# Tuning a minibinder against RecX

The target was the regulatory protein RecX from Betaproteobacteria.

Target sequence: MFNWFDSSEAKTFGDSLAGFYIERSAAHLKASKKKKGQKTGETIDKMFQQVAQFRAAHKLNIYKKAKLGNAFKWRLLEAGYDSEFVNELTHMLMVRL

Starting binder sequence: QEEEDYRAAVAQFRRDFPDASDDEIEELARLLVEARAQGSEEATEAYFRYILFLADRNHRRQQ

The predicted pose of the binder on its target:
């Protein structure tokens, strides 16, 4: 039961996943609107590949999933992303966990 | 076992959300236990919505 609430790995992963998005989005700042949309989709696909790998390597329960999602969400919000966008992206992440 | 899970959840959520009311903590623990027991998409989504709401509020209060 004690490990059930140990969310340290999940929080770290959520933070790192948001960092991955932030880093790749910074690389897109000079792209045209058409190319920016395509590169965003590629980034999201790569994020979800990482999610699948993490889920396969770790036992996640709904408490840990919530902590993962919260860490991801707040890293993006603190980076200045729009809250509606972050909430939508976080929802997409949560359904894949 | 559900009683033990409920009490463990309450204890953990009081640590996670020290500024949340007793009613809020108990509702969150109930949602967790229900989501674990039922496993339904609806119960899980209700739990996620409430815990993320409390986490959002708690984060803003620490800034």
């Amino acid at each position: 039961m004690f490990n059930w609430f140990d969310s340290s790995e999940a929080k770290t992963f959520g933070d790192s996943l948001a960092g991955f998005y932030i880093e790749r989005s910074a690389a897109h700042l000079k792209a045209s609107k058409k190319k920016k949309g395509q590169k965003t989709g590629e980034t999201i696909d790569k994020m979800f590949q990482q999610v699948a790998q993490f889920r396969a390597a770790h036992k996640l329960n709904i408490y840990k999933k919530a902590k993962l999602g919260n860490a991801f969400k707040w890293r993006l919000l603190e980076a200045g992303y729009d809250s509606e966008f972050v909430n939508e992206l976080t929802h997409m992440l949560m359904v894949r966990l | 076992q559900e009683e033990e899970d409920y009490r463990a959840a309450v204890a953990q959520f009081r640590r996670d959300f020290p500024d949340a009311s007793d009613d809020e903590i108990e509702e969150l623990a109930r949602l967790l236990v229900e989501a674990r027991a039922q496993g339904s998409e609806e119960a899980t989504e209700a739990y996620f919505r409430y815990i993320l709401f409390l986490a959002d509020r708690n984060h803003r209060r620490q800034q």

All structures and binding effects described here were predicted by computation, and none was measured.

## Trial 1: D56M

D56M was scored against the starting design, the first parent sequence. Predicted verdict: a large loss. In helix 3 of the binder, Asp56 had rested against target Trp74, and with methionine there the complex could no longer be modelled reliably. A short, acidic side chain may have suited this spot better than a longer, nonpolar one.

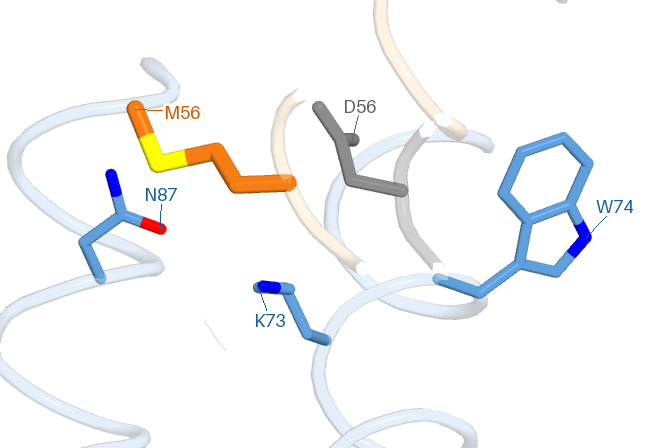
D56M near target Lys73, Trp74 and Asn87, with the old side chain in gray, the new one in orange and target residues in blue. The close-ups each come from a single predicted structure, whose polar contacts are dashed; the discussion ignores those that don't recur across predictions.

## Trial 2: H59Y

When H59Y was introduced into the parent sequence, predicted binding declined sharply. Binder His59, in helix 3, had lain against target Trp74 and formed a hydrogen bond with target Glu78. Tyrosine touched both residues but made no such bond, which suggested that the larger ring could not place its polar group as histidine did.

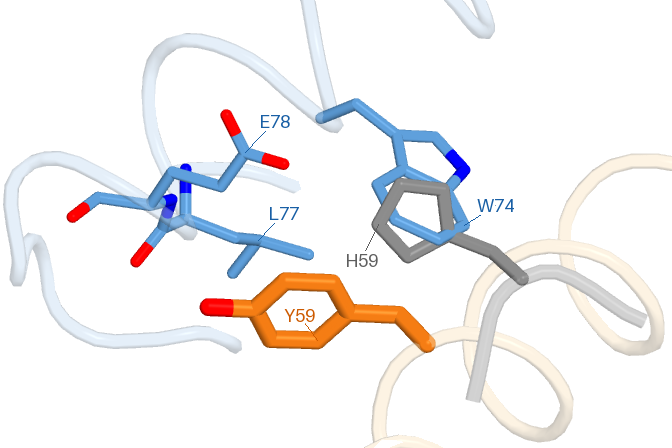
H59Y beside target Trp74, Leu77 and Glu78.

## Trial 3: F13Y+R36L+Y47L

With F13Y+R36L+Y47L, the binder's computed affinity fell steeply. The changes involved all three binder helices, where Phe13 had met target Tyr63, Arg36 target Trp4, and Tyr47 target Ile62. The variant had no dependable bound structure, so the damage could not be traced to any one contact.

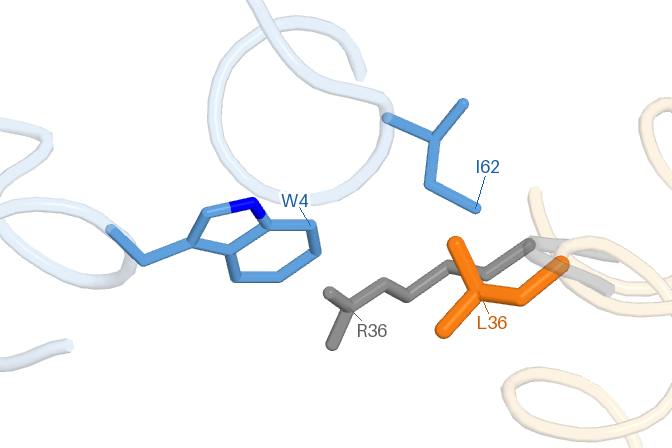
R36L near target Trp4 and Ile62, with the variant superimposed on the parent's pose.

## Trial 4: Y47I

Y47I was scored, and the predicted verdict was a loss. Isoleucine in binder helix 3 still touched target Ile62, as tyrosine had, but the contacts of helix 1 shifted. Binder Gln12 lost its packing and hydrogen bond with target Tyr63, and binder Asp16 lost its salt bridge to target Lys67. New contacts from binder Ala9 and Phe13 to target Phe5, and from binder Phe17 to target Tyr63, apparently did not compensate.

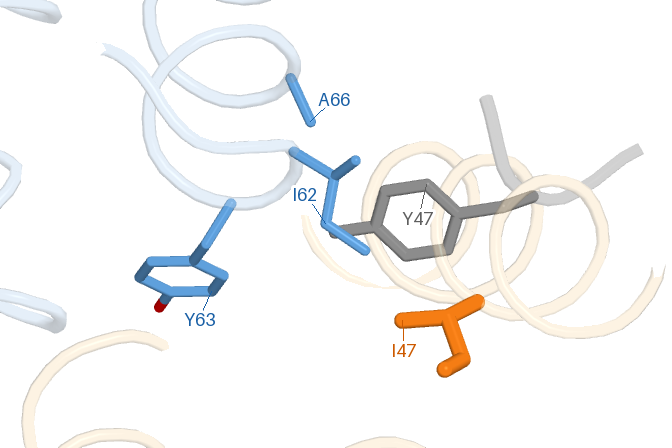
Y47I with target Ile62, Tyr63 and Ala66.

## Trial 5: Q12M+A35W+H59L

When Q12M+A35W+H59L entered the parent sequence, modelled binding weakened greatly. The changes removed the polar groups through which binder Gln12 and His59 had bonded to target Tyr63 and Glu78. They also put a bulky ring in helix 2, where binder Ala35 had only grazed target Ile62. Either lost hydrogen bonds or crowding could have been responsible, but no reliable complex emerged to settle the question.

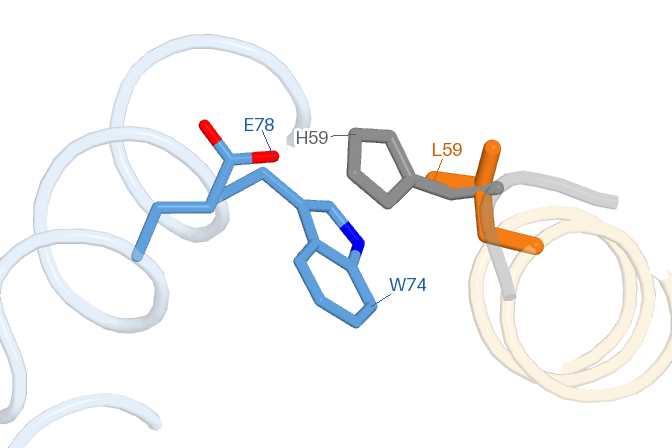
H59L near target Trp74 and Glu78, with the variant overlaid on the parent's pose.

## Trial 6: D5F+Q12I+H59F

With D5F+Q12I+H59F, predicted affinity fell. In helix 1, the binder's new Phe5 reached target Trp4 and Phe5, while its Ile12 stayed against target Phe5 and Tyr63. Binder Phe59 lay on target Trp74 and Leu77. The hydrogen bonds from binder positions 12 and 59 were gone, however, and the added nonpolar contact seemed a poor exchange for them.

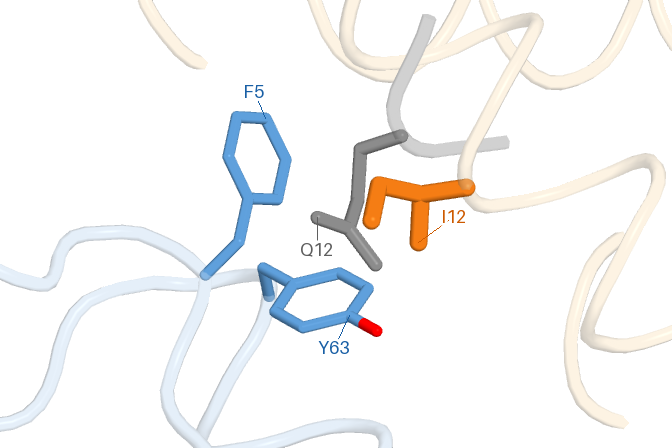
Q12I against target Phe5 and Tyr63.

## Trial 7: F48Y+I51L+R60M

F48Y+I51L+R60M, all in helix 3, was scored. Predicted verdict: a heavy loss. Binder Tyr48 kept the contacts with target Ile62, Lys65, Ala66 and Met94, and binder Leu51 remained on target Ala66. Binder Met60 gave up arginine's contact with target Trp74, while binder Ala8 gained one with target Phe5. Burying a hydroxyl in a mostly nonpolar patch may have been costly, as may losing the arginine, but the changes were not tested separately.

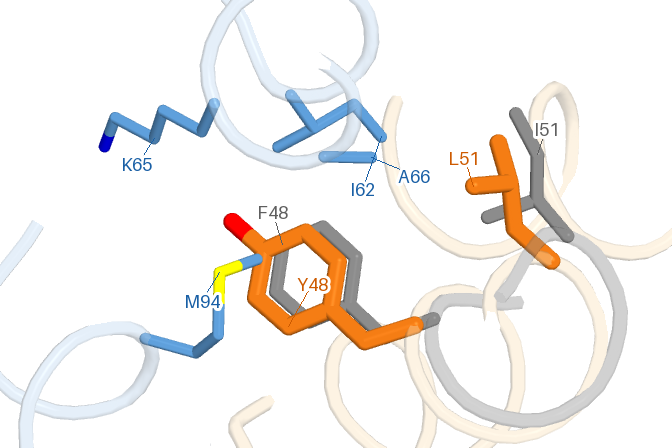
F48Y+I51L among target Ile62, Lys65, Ala66 and Met94.

## Trial 8: A9E+Q12K+D56G

When A9E+Q12K+D56G was introduced, expected binding dropped far below that of the parent sequence. Charges arrived at binder positions 9 and 12, which had faced the ring of target Phe5, and glycine removed the binder side chain that had touched target Trp74. Charges are costly to bury and glycine tends to loosen helices, but without a trustworthy bound model both explanations remained conjecture.

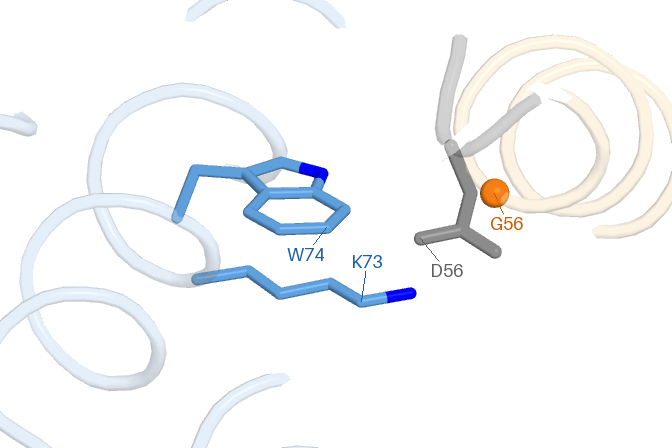
D56G near target Lys73 and Trp74, with the variant placed on the parent's pose.

## Trial 9: D16H+L32F+F48D

With D16H+L32F+F48D, computed affinity fell a long way, and the binder could not be placed with confidence. Binder Asp16 had bonded to target Tyr63 and Lys67, and binder Leu32 had nestled among target Trp4, Phe5 and Ile62. Replacing binder Phe48 with aspartate also put a charge where a ring had covered largely hydrophobic surface. Any of the three could have done harm.

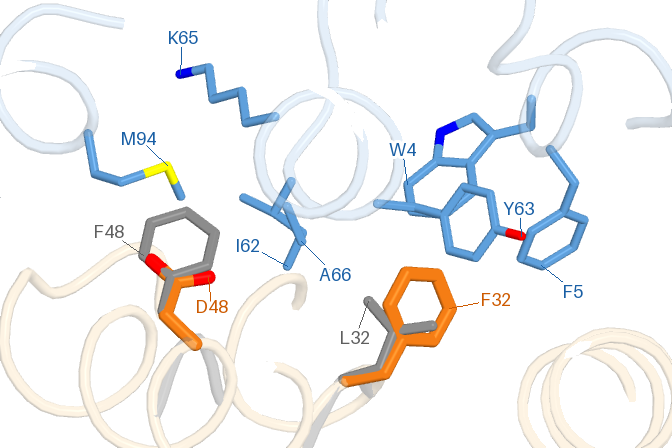
L32F+F48D, overlaid on the parent's pose, with target Trp4, Phe5, Ile62, Tyr63, Lys65, Ala66 and Met94.

## Trial 10: Q63F

Q63F was scored, and the predicted verdict was a gain. The binder's terminal Gln63 had only brushed target Trp74. Phenylalanine instead lay across target Tyr63, Ala66, Lys67 and Asn70, with a backbone hydrogen bond to that lysine. Binder Arg61 also settled against target Trp74 and Glu78, forming a salt bridge with the latter.

Anchoring the tail apparently outweighed losing the salt bridge from binder Asp16 to target Lys67 and the contact of binder Asp56 with target Trp74. This variant became the parent sequence.

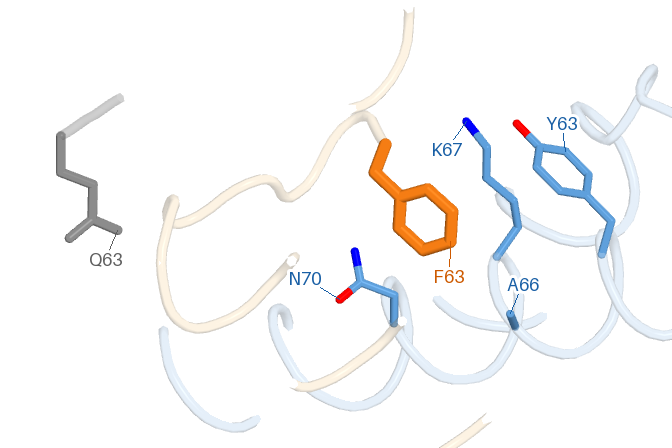
Q63F with target Tyr63, Ala66, Lys67 and Asn70, the previous binder being superimposed on the new pose.

## Trial 11: A8N+F13V+Y47M

When A8N+F13V+Y47M was introduced into the new parent sequence, predicted binding declined severely. The binder lost the rings of Phe13 and Tyr47, which had met target Tyr63 and Ile62, and gained a polar group near target Phe5. Asparagine and valine are also relatively poor helix formers. No credible complex was obtained, leaving these possible causes unresolved.

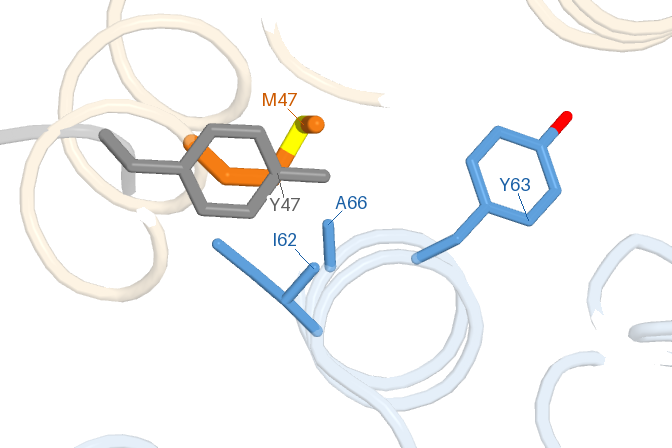
Y47M near target Ile62, Tyr63 and Ala66.

## Trial 12: Q1S

With Q1S, modelled affinity stayed about where it was. Neither glutamine nor serine at the binder's first position made lasting contact with the target, which probably explained the indifference. Binder Phe63 slipped off target Tyr63 at no evident cost. The change was not carried forward.

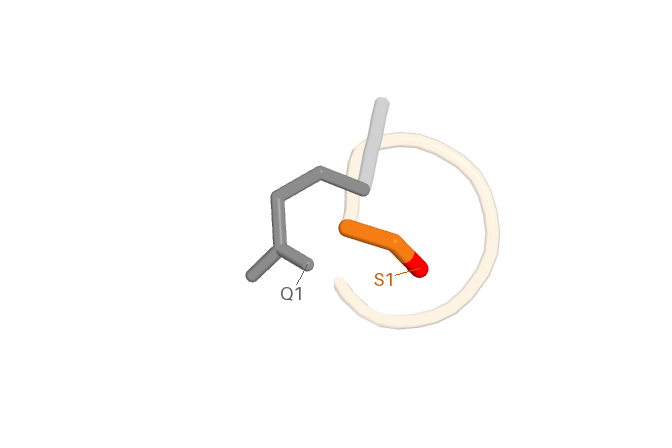
Q1S, with no target residue near enough to be drawn.

## Trial 13: D5R+Q12W+Y47I

D5R+Q12W+Y47I was scored. Predicted verdict: a large loss, with no convincing bound arrangement. The binder's charge was reversed at position 5, near target Met1, and a bulky ring replaced its Gln12, a hydrogen-bond partner of target Tyr63. Y47I had been unfavorable alone in the earlier parent sequence and plausibly contributed, though its share here was unknown.

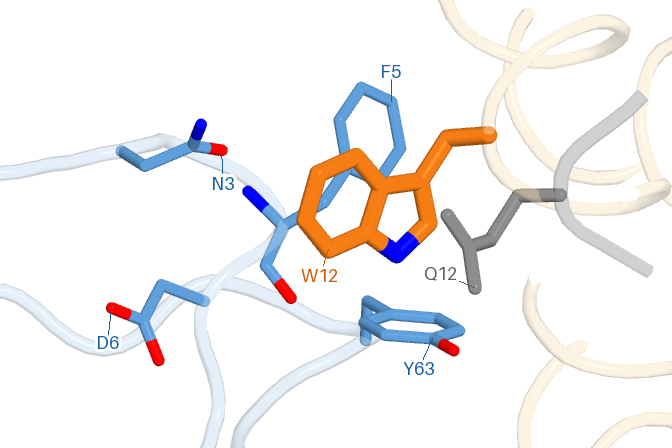
Q12W with target Asn3, Phe5, Asp6 and Tyr63.

## Trial 14: Y47M

When Y47M alone was introduced, computed binding deteriorated sharply. Methionine still touched target Ile62, and binder Thr44 joined it there, but binder Leu32 lost target Ile62 and binder Leu52 lost target Asn70. As with isoleucine, the local contact survived while others gave way. The broad, rigid tyrosine ring may therefore have helped to seat the binder's helices on the target.

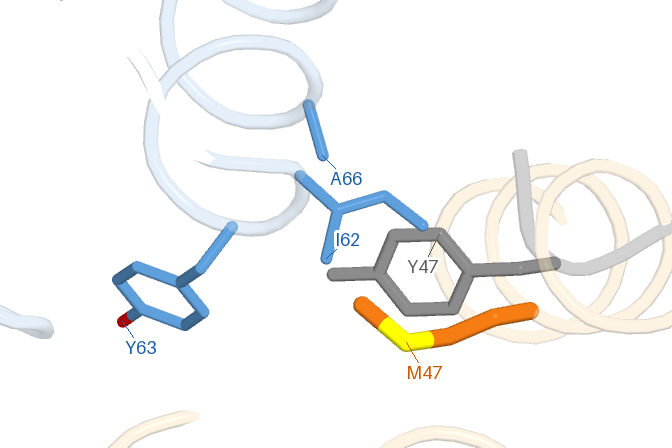
Y47M beside target Ile62, Tyr63 and Ala66.

## Trial 15: D5L

With D5L, predicted affinity held roughly steady. Binder Asp5 had scarcely reached target Met1, whereas leucine leaned on target Trp4 and Phe5. Binder Ala8 and Ala9 also met target Phe5, but binder Arg36 lost target Trp4. The gains and the loss may have cancelled, and the parent sequence kept its aspartate.

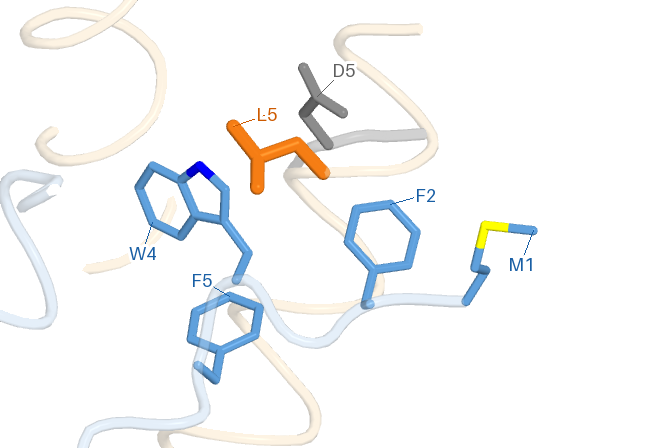
D5L with target Met1, Phe2, Trp4 and Phe5.

## Trial 16: A43S+L52F+F63Q

A43S+L52F+F63Q was scored. Predicted verdict: a gain. In helix 3, binder Leu52 had contacted only target Asn70, while phenylalanine spread over target Ala66, Gly69, Asn70, Thr90 and Met94. Binder Ser43, like alanine before it, made no persistent contact.

Restoring binder Gln63 gave up the terminal ring's contacts, and binder Arg61 left target Trp74 and Glu78. Meanwhile, binder Asp16 regained its salt bridge to target Lys67, and binder Asp56 and His59 formed hydrogen bonds to target Trp74 and Glu78, respectively. The target's small alanine and glycine plausibly left room for a ring, although no variant isolated L52F. This became the parent sequence.

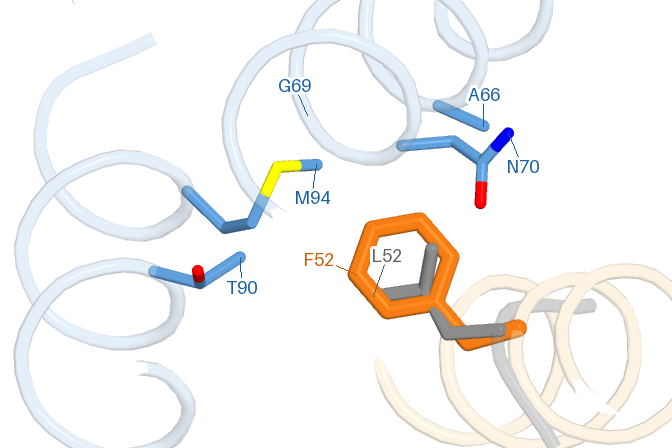
L52F among target Ala66, Gly69, Asn70, Thr90 and Met94.

## Trial 17: A9L+F13I+A35Q

When A9L+F13I+A35Q was introduced, expected binding declined steeply. Binder Leu9 and Gln35 made fuller contact with target Phe5 and Ile62 than the alanines had. However, binder Ile13 no longer reached target Tyr63, and binder Leu32 lost target Phe5. The missing ring or crowding by the enlarged side chains may have disturbed the fit, and the parent sequence was retained.

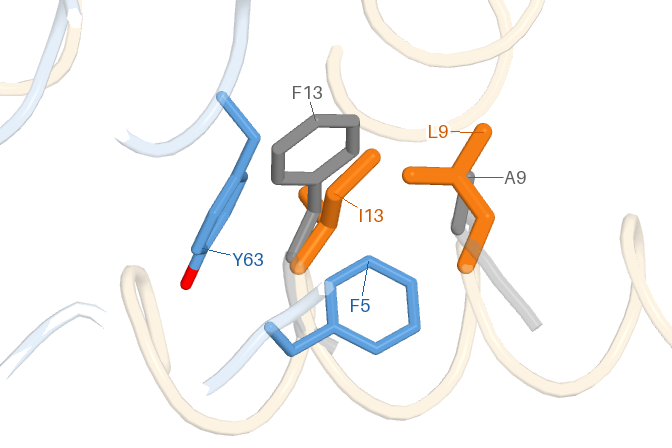
A9L+F13I near target Phe5 and Tyr63.

## The best design and what RecX wants from a binder

The best design came from trial 16 and was predicted to bind far better than the start. Because position 63 had returned to glutamine, its only net changes were A43S+L52F.

Final binder sequence: QEEEDYRAAVAQFRRDFPDASDDEIEELARLLVEARAQGSEESTEAYFRYIFFLADRNHRRQQ

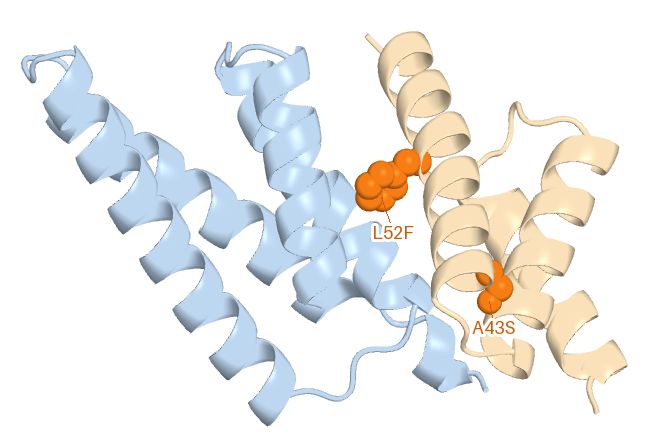
The whole final complex, with the target in pale blue, the binder in pale orange and side chains that differ from the start as orange spheres.

The predictions favored an aromatic center on binder helix 3. Its Tyr47 met target Ile62, its Phe48 covered target Ile62, Lys65, Ala66 and Met94, and its Phe52 extended over the surface around target Gly69. Binder Phe13, Leu32, Arg36 and Ile51 added packing, though they were only ever changed in combinations. A phenylalanine at binder position 63 also helped, but was never tried together with Phe52.

Around that center, the models favored polar side chains with matching partners. Binder Gln12 and Asp16 bonded to target Tyr63, with the aspartate also pairing with target Lys67. At the other end, binder Asp56, His59 and Arg60 surrounded target Trp74, the aspartate forming a salt bridge with target Lys73 and the histidine a hydrogen bond with target Glu78.

The predictions argued most directly against an aliphatic replacement for binder Tyr47, methionine at position 56 and tyrosine at position 59. Combinations that replaced binder Gln12, Phe13 or Phe48, or enlarged binder Ala35, also fared poorly. Extra nonpolar contact did not by itself improve predicted binding, and the favored design broadened its central packing while keeping the polar bonds on both sides.